User: The target is a thiol-disulfide isomerase from Flavobacterium.

Target sequence: MKKILLAFLLLSTAPQVAAQEWKNDIDKALREAASINKKVMLFFTVSEQCDNCSALDRNVFRSEEFRDYAKENYILVKIDFSQKPTEELTDKMIEKNLLIIEKYNKDGFFPLVVILNKDAKVLGKAGVYKDESPSQFVKMLRNF

Starting minibinder sequence: ESLQERHFKILYRGLQRQVPMLLNGSVDFPISDLKFIINSTKDLMKYASEHDAFTEEEKEDIKKILEIFEKALAKKEAEQ

In silico complex, binder last:
């Protein structure tokens, strides 16, 4: 009975709204932000290996309130630390992400959210995720 | 500095910052995050033993960090 109800509720819900587009290229993001007068949000994460990162994504970034606020205010960039460089293969994206981490997250916090203005000045940082609601998280972002 | 060395230096700095948070209880570390941290610290230890990128003091610190997180995992698993 409960399992049938849960399956029915999942089937009857609209598909989750497509996630906000998270870019991989900070330089393009900064140029776009400057052209349309928005800020840049950097999200430092370790994909599939960080439950606190996953909780922030699930509870805040996928919420309608965050998505509505972010659409108006930010170009979103994800910086992922999950892949280690190897001696045999150096991925250009891995190298670029390490450079960005060294510049904006040199203390190695995951998750970490960093807000930049169009000139790449740091306006604020948020991390660790302490189970803030979407409203609480957005309220914090407004003060940046 | 190689890309691997830079990666593990970032990891080491993050571990140094997380130890006080664990010990003073300011952050709750779920079992899954403790397991990930322990495995990452073991990778860091292996890299440090195979490369001349960390001082002897830093290598000793990495060993202490691993012990701290292993103790925390054992305690948390015993509480389940």
């Amino acid at each position: 009975m409960k399992k049938i109800l849960l399956a029915f509720l999942l089937l009857s819900t609209a598909p989750q709204v497509a996630a906000q587009e998270w870019k991989n290229d900070i330089d393009k993001a900064l140029r776009e932000a400057a052209s349309i007068n928005k800020k840049v949000m950097l999200f430092f994460t370790v994909s599939e290996q960080c439950d606190n990162c996953s909780a922030l994504d699930r509870n805040v970034f996928r919420s309608e309130e965050f998505r509505d606020y972010a659409k108006e205010n930010y170009i979103l960039v994800k910086i992922d630390f999950s892949q280690k460089p190897t001696e045999e293969l150096t991925d250009k994206m891995i190298e670029k992400n390490l450079l960005i981490i060294e510049k904006y997250n040199k203390d190695g916090f995951f998750p970490l959210v960093v807000i930049l203005n169009k000139d790449a000045k740091v306006l604020g940082k948020a991390g660790v995720y302490k189970d803030e609601s979407p409203s609480q998280f957005v309220k914090m972002l407004r003060n940046f | 500095e190689s890309l691997q060395e830079r990666h593990f230096k970032i990891l080491y700095r993050g571990l140094q910052r997380q130890v006080p948070m664990l010990l003073n209880g300011s952050v709750d570390f779920p079992i899954s995050d403790l397991k990930f941290i322990i495995n990452s610290t073991k990778d860091l230890m292996k890299y440090a033993s195979e490369h001349d990128a960390f001082t002897e003091e830093e290598k000793e610190d990495i060993k202490k960090i691993l012990e701290i997180f292993e103790k925390a995992l054992a305690k948390k698993e015993a509480e389940q």

Expert: All structures and binding changes here are computed predictions, unconfirmed by measurement.

User: Should the binder variant Ser32Pro be considered a downgrade from the starting design?

Expert: Yes, a large predicted downgrade. Ser32, in the binder's second helix, hydrogen bonds to the target's Asp51. Proline has no hydroxyl to offer and restricts the backbone, but the variant has no reliable modelled pose, so the cause is uncertain. The starting design remains the current lead.

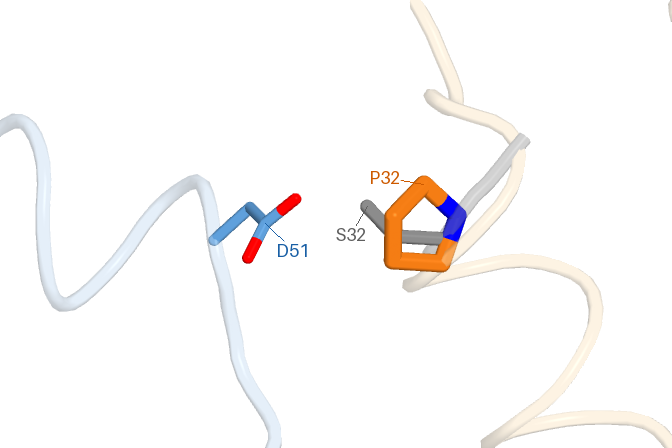
Ser32Pro is shown with the old side chain in gray, the new one in orange and the target's Asp51 in blue. These views use one predicted model apiece and draw its polar contacts as dashes; the description keeps to bonds found in a majority of the models.

User: How does Ile10Arg alter the way the binder recognises the target?

Expert: Predicted recognition worsens sharply. Ile10, in the first helix, rests against the target's Phe81, Ile101 and Glu102, and with arginine no convincing complex emerges. A long, charged side chain probably suits this largely nonpolar patch poorly.

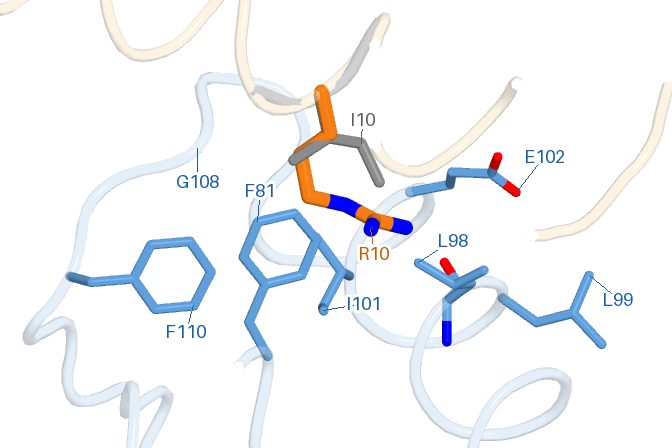
Ile10Arg is overlaid on the lead's pose near target Phe81, Ile101 and Glu102.

User: Does Arg6His/Arg17Trp/Met21Ile improve binding to the target?

Expert: No, it makes predicted binding much worse. Along the first helix, Arg6 and Arg17 form salt bridges with the target's Glu102 and Asp107 respectively, while Met21 touches its Phe109 and Val128. The variant cannot be placed reliably. Losing the positive charges may matter, but no single mutation can be blamed.

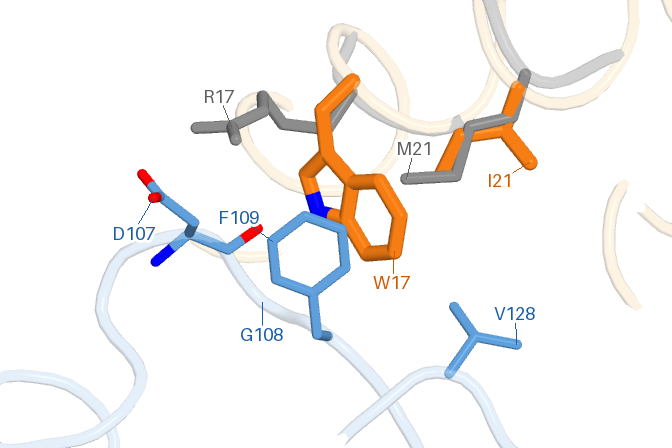
Arg17Trp/Met21Ile is overlaid on the lead's pose near target Asp107, Phe109 and Val128.

User: Does the binder bind the target better with Leu3Val/Arg6Val/Arg17Leu?

Expert: No, it is expected to bind far worse. Leu3, early in the first helix, nestles against the target's Pro85, Thr90, Glu95 and Leu98. Valine has less reach, and neither arginine replacement can form a salt bridge. With no clear pose, these possible costs cannot be separated.

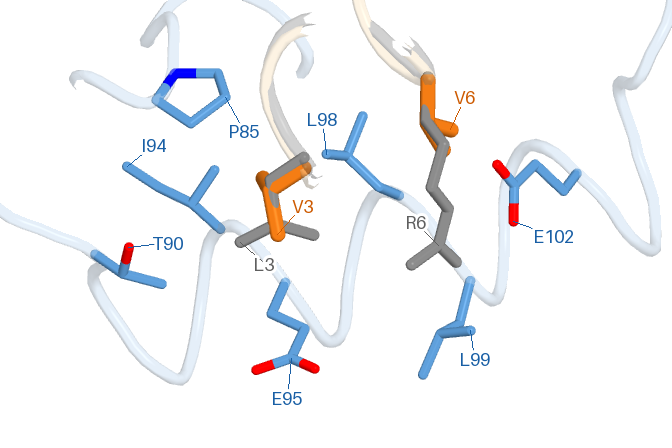
Leu3Val/Arg6Val is overlaid on the lead's pose near target Pro85, Leu98 and Glu102.

User: Briefly: Ile10Trp and binding?

Expert: It impairs predicted binding. Tryptophan keeps isoleucine's partners, reaches the target's Gly108 and Phe110, and hydrogen bonds to the backbone of its Asn105. The binder also shifts: its Gln18 gains target Gly108 and Phe109, but its Leu3 trades target Pro85 and Leu98 for Leu99, and its Gln4 leaves Pro85 too. The bulky ring may disturb the overall fit more than it helps locally.

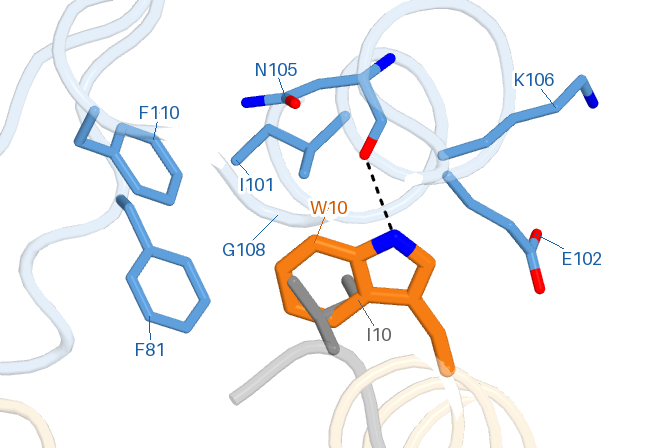
Ile10Trp is shown with target Phe81, Ile101, Asn105 and Phe110.

User: Should Arg17Tyr be considered a downgrade from the current lead?

Expert: Yes, a severe one in the predictions. Arg17 lies against the target's Asp107 and Phe109 and pairs with the aspartate's charge. Tyrosine could in principle pack against a phenylalanine, yet no dependable pose results, which suggests that the positive charge matters.

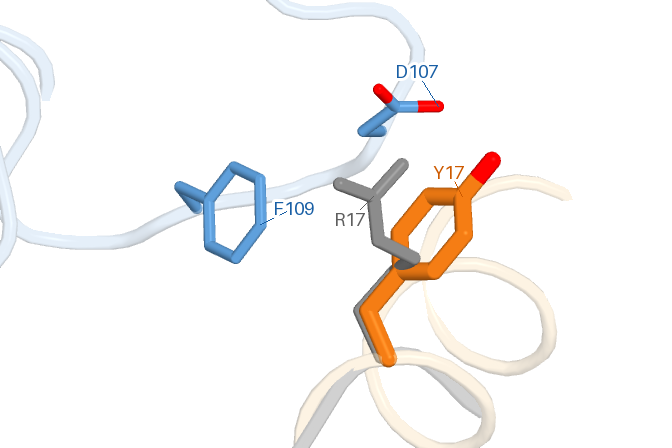
Arg17Tyr is overlaid on the lead's pose near target Asp107 and Phe109.

User: How does Arg13Met/Phe36Asp/His51Tyr alter recognition?

Expert: Modelled recognition worsens greatly. In the lead, first-helix Arg13 hydrogen bonds to the backbone of target Lys106, second-helix Phe36 covers target Val46 and Gln49, and loop residue His51 only grazes target Glu87. The variant's placement is uncertain. Losing the hydrogen bond or exchanging an aromatic ring for a small acid could each contribute.

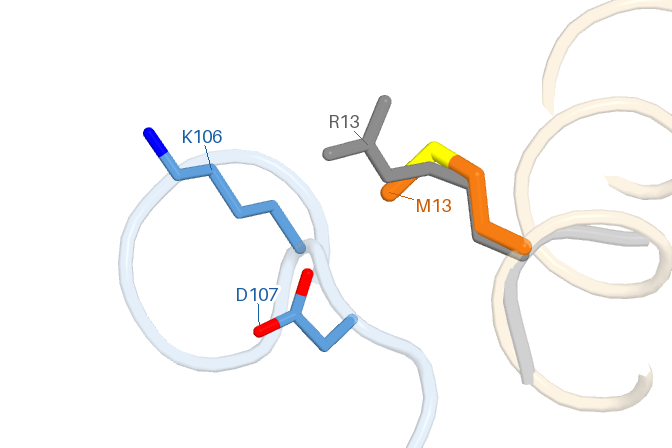
Arg13Met is overlaid on the lead's pose near target Lys106 and Asp107.

User: Does Asp43Ile improve binding?

Expert: No, computed binding is much worse. Asp43, in the second helix, forms a salt bridge with the target's Lys84. Isoleucine removes that pairing and puts a branched, greasy group at a polar site. Without a trustworthy pose, it is unclear which change matters.

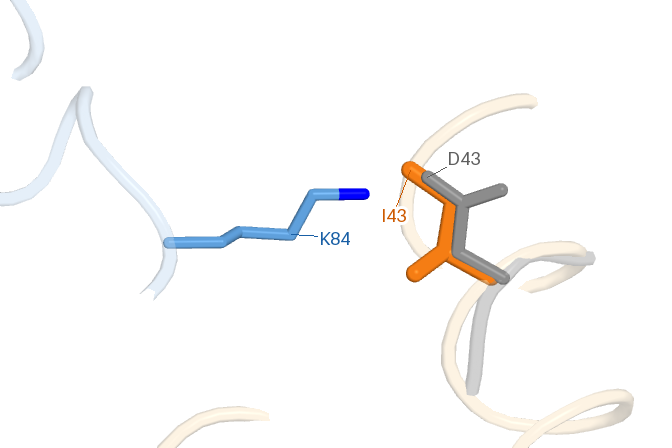
Asp43Ile is overlaid on the lead's pose near target Lys84.

User: Does the binder bind better with Ile10Arg/Gly14Phe/Ser32Ala?

Expert: No, far worse by prediction. Gly14, in the first helix, makes a backbone-to-backbone hydrogen bond with the target's Asp107, a close approach that phenylalanine might obstruct. Alanine cannot keep serine's side-chain bond to target Asp51. No clear pose appears, and Ile10Arg, already damaging alone, could be enough to explain that.

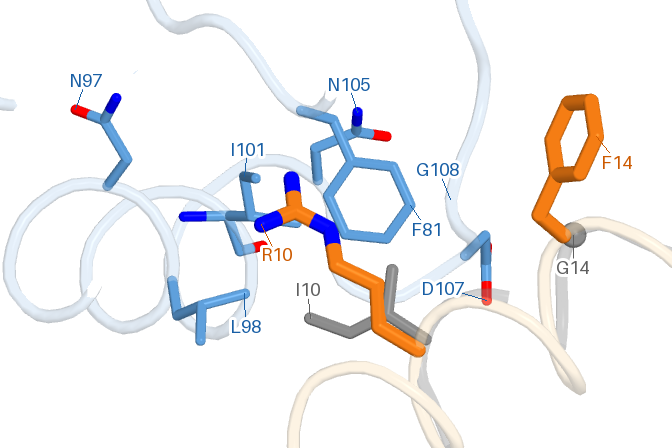
Ile10Arg/Gly14Phe is overlaid on the lead's pose near target Phe81, Ile101 and Asp107.

User: Briefly: Ile10Leu/Arg13Phe/Arg17Glu and binding?

Expert: It badly impairs predicted binding. Both arginines normally touch the target's Asp107, which glutamate would tend to repel, while leucine reshapes the contact with target Phe81. The complex is too uncertain to interpret, and the conservative leucine swap cannot be judged in this company.

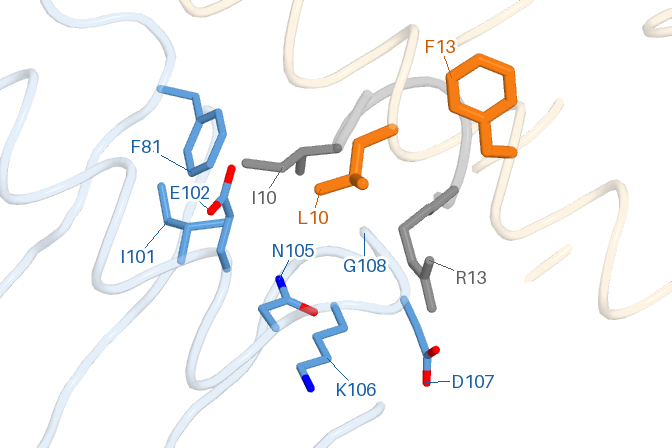
Ile10Leu/Arg13Phe is shown with target Phe81, Ile101, Lys106 and Asp107.

User: Is His7Asp/Ile10Glu/Met21Trp a downgrade from the current lead?

Expert: Yes, a large computed downgrade. His7, in the first helix, sits among the target's Phe81, Lys84, Pro85 and Leu98. Acids at binder positions 7 and 10 would face mostly nonpolar surface near target Glu102, and tryptophan might crowd target Phe109 where methionine fits. Any of these could explain why no credible pose emerges.

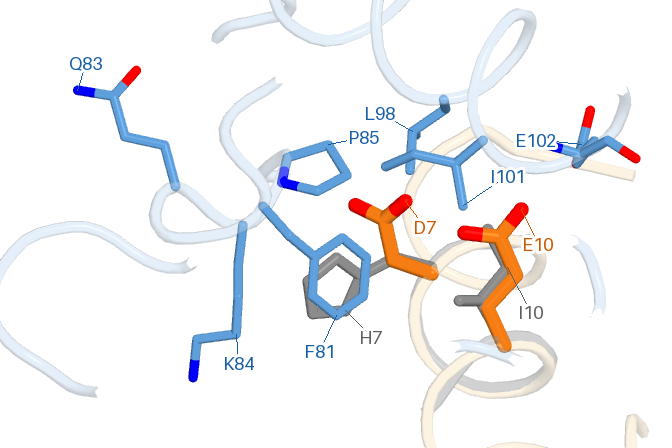
His7Asp/Ile10Glu is overlaid on the lead's pose near target Phe81, Leu98 and Glu102.

User: How does Arg6Phe/Arg17Gln/Phe36Met change recognition of the target?

Expert: Recognition is predicted to deteriorate steeply. The binder gives up the charges that pair with target Glu102 and Asp107, and a flexible chain replaces the ring lying on target Val46 and Gln49. There is no reliable pose to show what the replacements do.

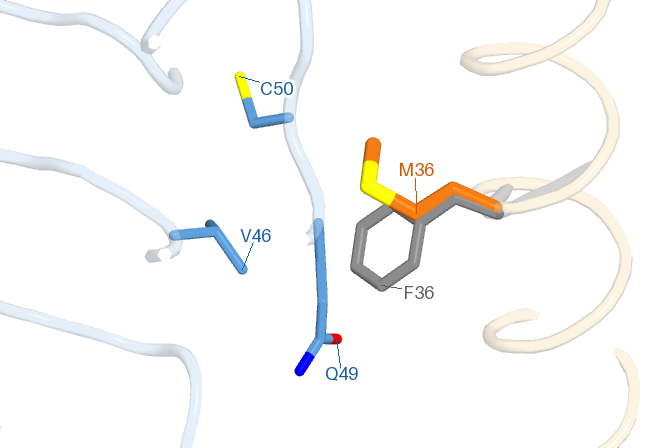
Phe36Met is overlaid on the lead's pose near target Val46, Gln49 and Cys50.

User: Does Arg17Val improve binding?

Expert: No, it makes modelled binding far worse. Valine still touches the target's Asp107 but loses the salt bridge and the contact with its Phe109. The binder shifts, gaining contacts with target Gln83 and Gly108 while its own Leu3 and Gln4 leave target Pro85. Together with Arg17Tyr, this suggests a need for a long, positive side chain.

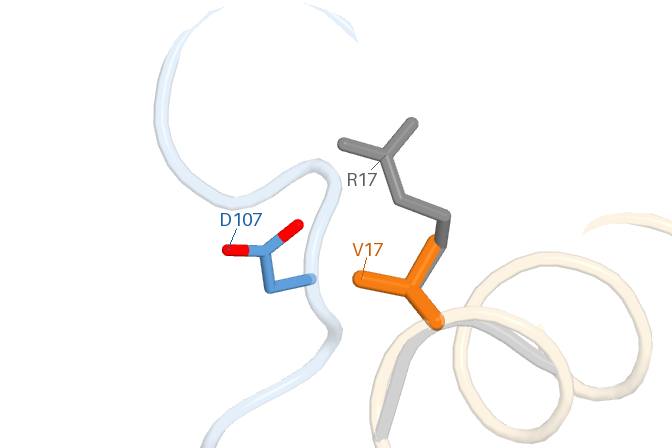
Arg17Val is shown beside target Asp107, with the old binder overlaid on the new pose.

User: Does the binder bind the target better with Glu77Leu?

Expert: Yes, it is predicted to bind better. Position 77 lies in the third helix, where neither side chain consistently touches the target. Elsewhere, the backbone of binder Asp28 gains a hydrogen bond to target Asn52. Leucine may help the binder's fold, but the contacts do not reveal how it acts. This variant becomes the current lead.

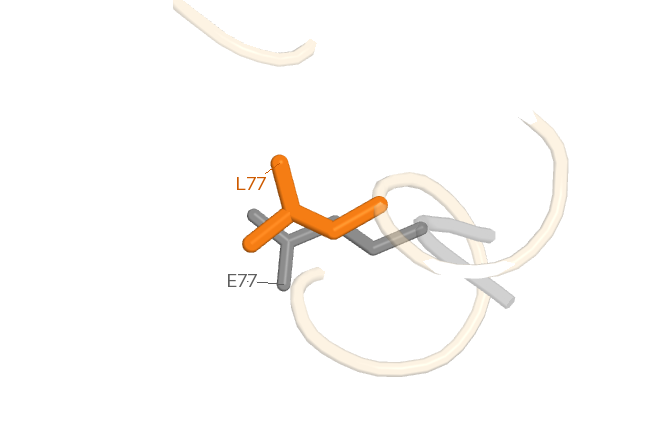
Glu77Leu is shown with no target residue near enough to draw.

User: Briefly: Gln4Met/Arg6Ala/Asp28Leu and binding?

Expert: It strongly impairs predicted binding relative to the Glu77Leu lead. There, first-helix Gln4 lies along target Pro85, Thr86 and Glu87, Arg6 pairs with target Glu102, and loop residue Asp28 makes its new backbone bond. The variant has no convincing pose. The lost salt bridge is a plausible cause, though it is not isolated here.

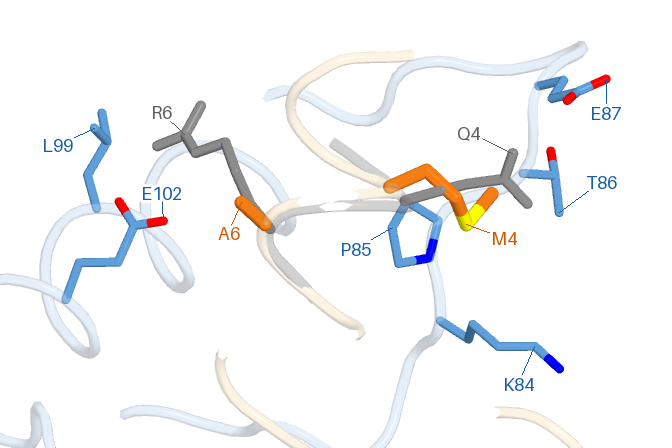
Gln4Met/Arg6Ala is overlaid on the lead's pose near target Pro85, Thr86 and Glu102.

User: Should Arg6Glu count as a downgrade from the current lead?

Expert: Yes, a major predicted downgrade. A negative charge replaces the positive partner of the target's Glu102, and the binder can no longer be placed with confidence. Attraction probably turns into repulsion.

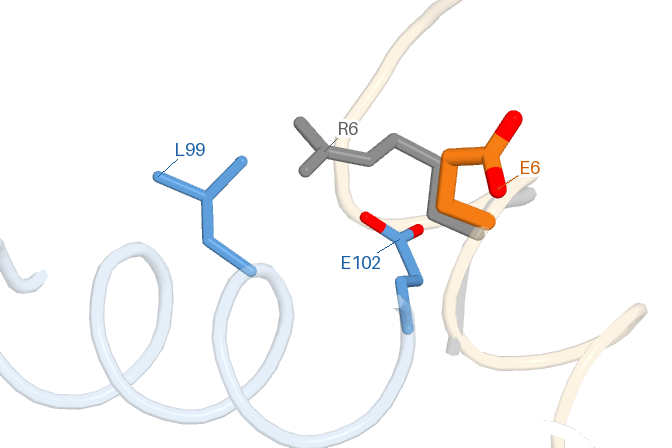
Arg6Glu is overlaid on the lead's pose near target Leu99 and Glu102.

User: How does Ser32Pro/Asp43Ala/Met45Glu alter recognition?

Expert: Predicted recognition improves greatly. All three mutations lie in the second helix. Pro32 gives up serine's bond to target Asp51 and only brushes target Asn52, Ala43 loses the salt bridge to target Lys84, and position 45 has no lasting target contact before or after.

The binder settles differently: its Leu3, Arg6 and His7 gain the target's Asp91, Leu98 and Gln83 respectively, while Leu3 leaves target Pro85 and Leu98, and Gln4 also leaves Pro85. The gain may come from this rearrangement, but no one mutation can take the credit. Since Ser32Pro alone and Asp43Ile both harm the starting design, context and the choice of replacement appear to matter. All three mutations join Glu77Leu in the current lead.

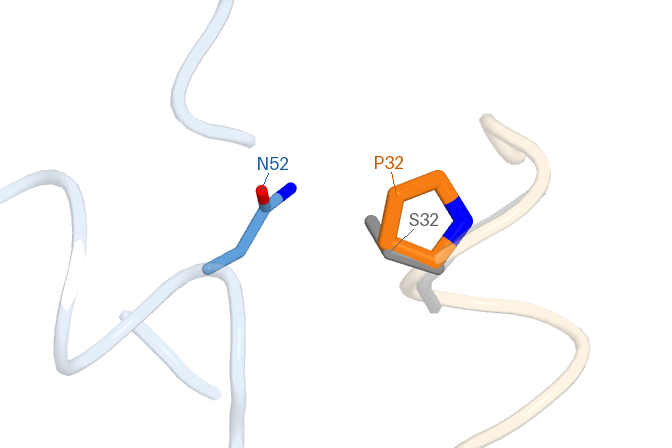
Ser32Pro is shown beside target Asn52, with the old binder overlaid on the new pose.

User: Does Asp33Ser improve binding to the target?

Expert: Yes, predicted binding improves. At this second-helix position, both aspartate and serine hydrogen bond to the target's Asn52. Binder Pro32 now rests fully against Asn52, while binder Arg6 loses target Leu98. A smaller, neutral side chain may keep the bond while allowing a closer fit. The mutation is carried forward.

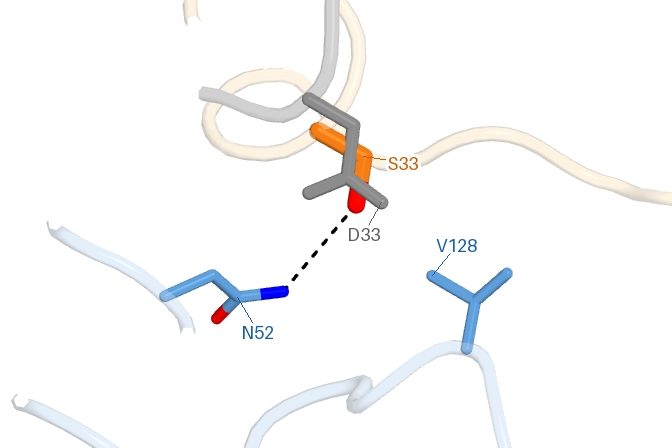
Asp33Ser is shown with target Asn52 and Val128.

User: Which design is best overall?

Expert: The one carrying Ser32Pro/Asp33Ser/Asp43Ala/Met45Glu/Glu77Leu. It is predicted to bind far better than the start, and its interface is modelled with confidence.

Final sequence: ESLQERHFKILYRGLQRQVPMLLNGSVDFPIPSLKFIINSTKALEKYASEHDAFTEEEKEDIKKILEIFEKALAKKLAEQ

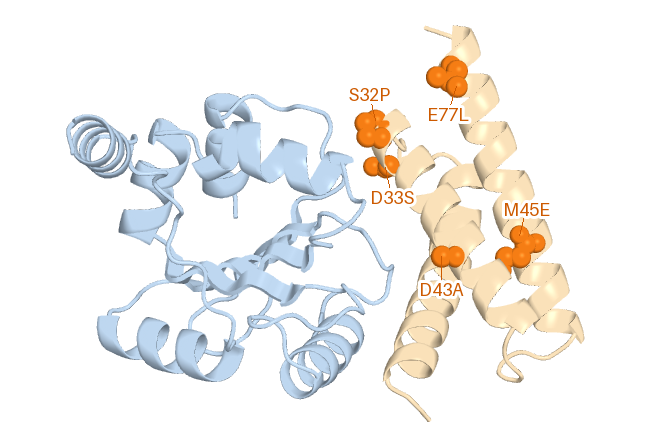
The final complex shows the target in pale blue, the binder in pale orange and the mutated side chains as orange spheres.

User: What does this target want from a binder?

Expert: The predictions favor a first helix that combines positive charges with nonpolar packing. In the final design, binder Arg6 pairs with target Glu95 and Glu102, Arg13 with target Glu102, and Arg17 with target Asp107. Binder His7, Ile10 and Leu11 gather around target Phe81, and a medium-sized hydrophobic residue appears to suit position 10.

Further along, binder Gln18 hydrogen bonds to the target backbone at Asp107 and Gly108, while binder Met21, Val27 and Phe29 supply nonpolar cover for target Phe109. Binder Asp28 pairs with target Lys130. In the second helix, Pro32 and a small, polar Ser33 meet target Asn52, and aromatic Phe36 lies against target Val46, Gln49, Cys50 and Phe110. Many of these preferences rest on modelled contacts, with the clearest single-mutation support at binder positions 6, 10, 17 and 33.

The predictions argue against an acid at binder position 6, arginine or tryptophan at 10, loss of arginine at 17, and isoleucine at 43. They favor keeping Leu77, despite its lack of steady target contact, and taking Pro32, Ala43 and Glu45 as a set.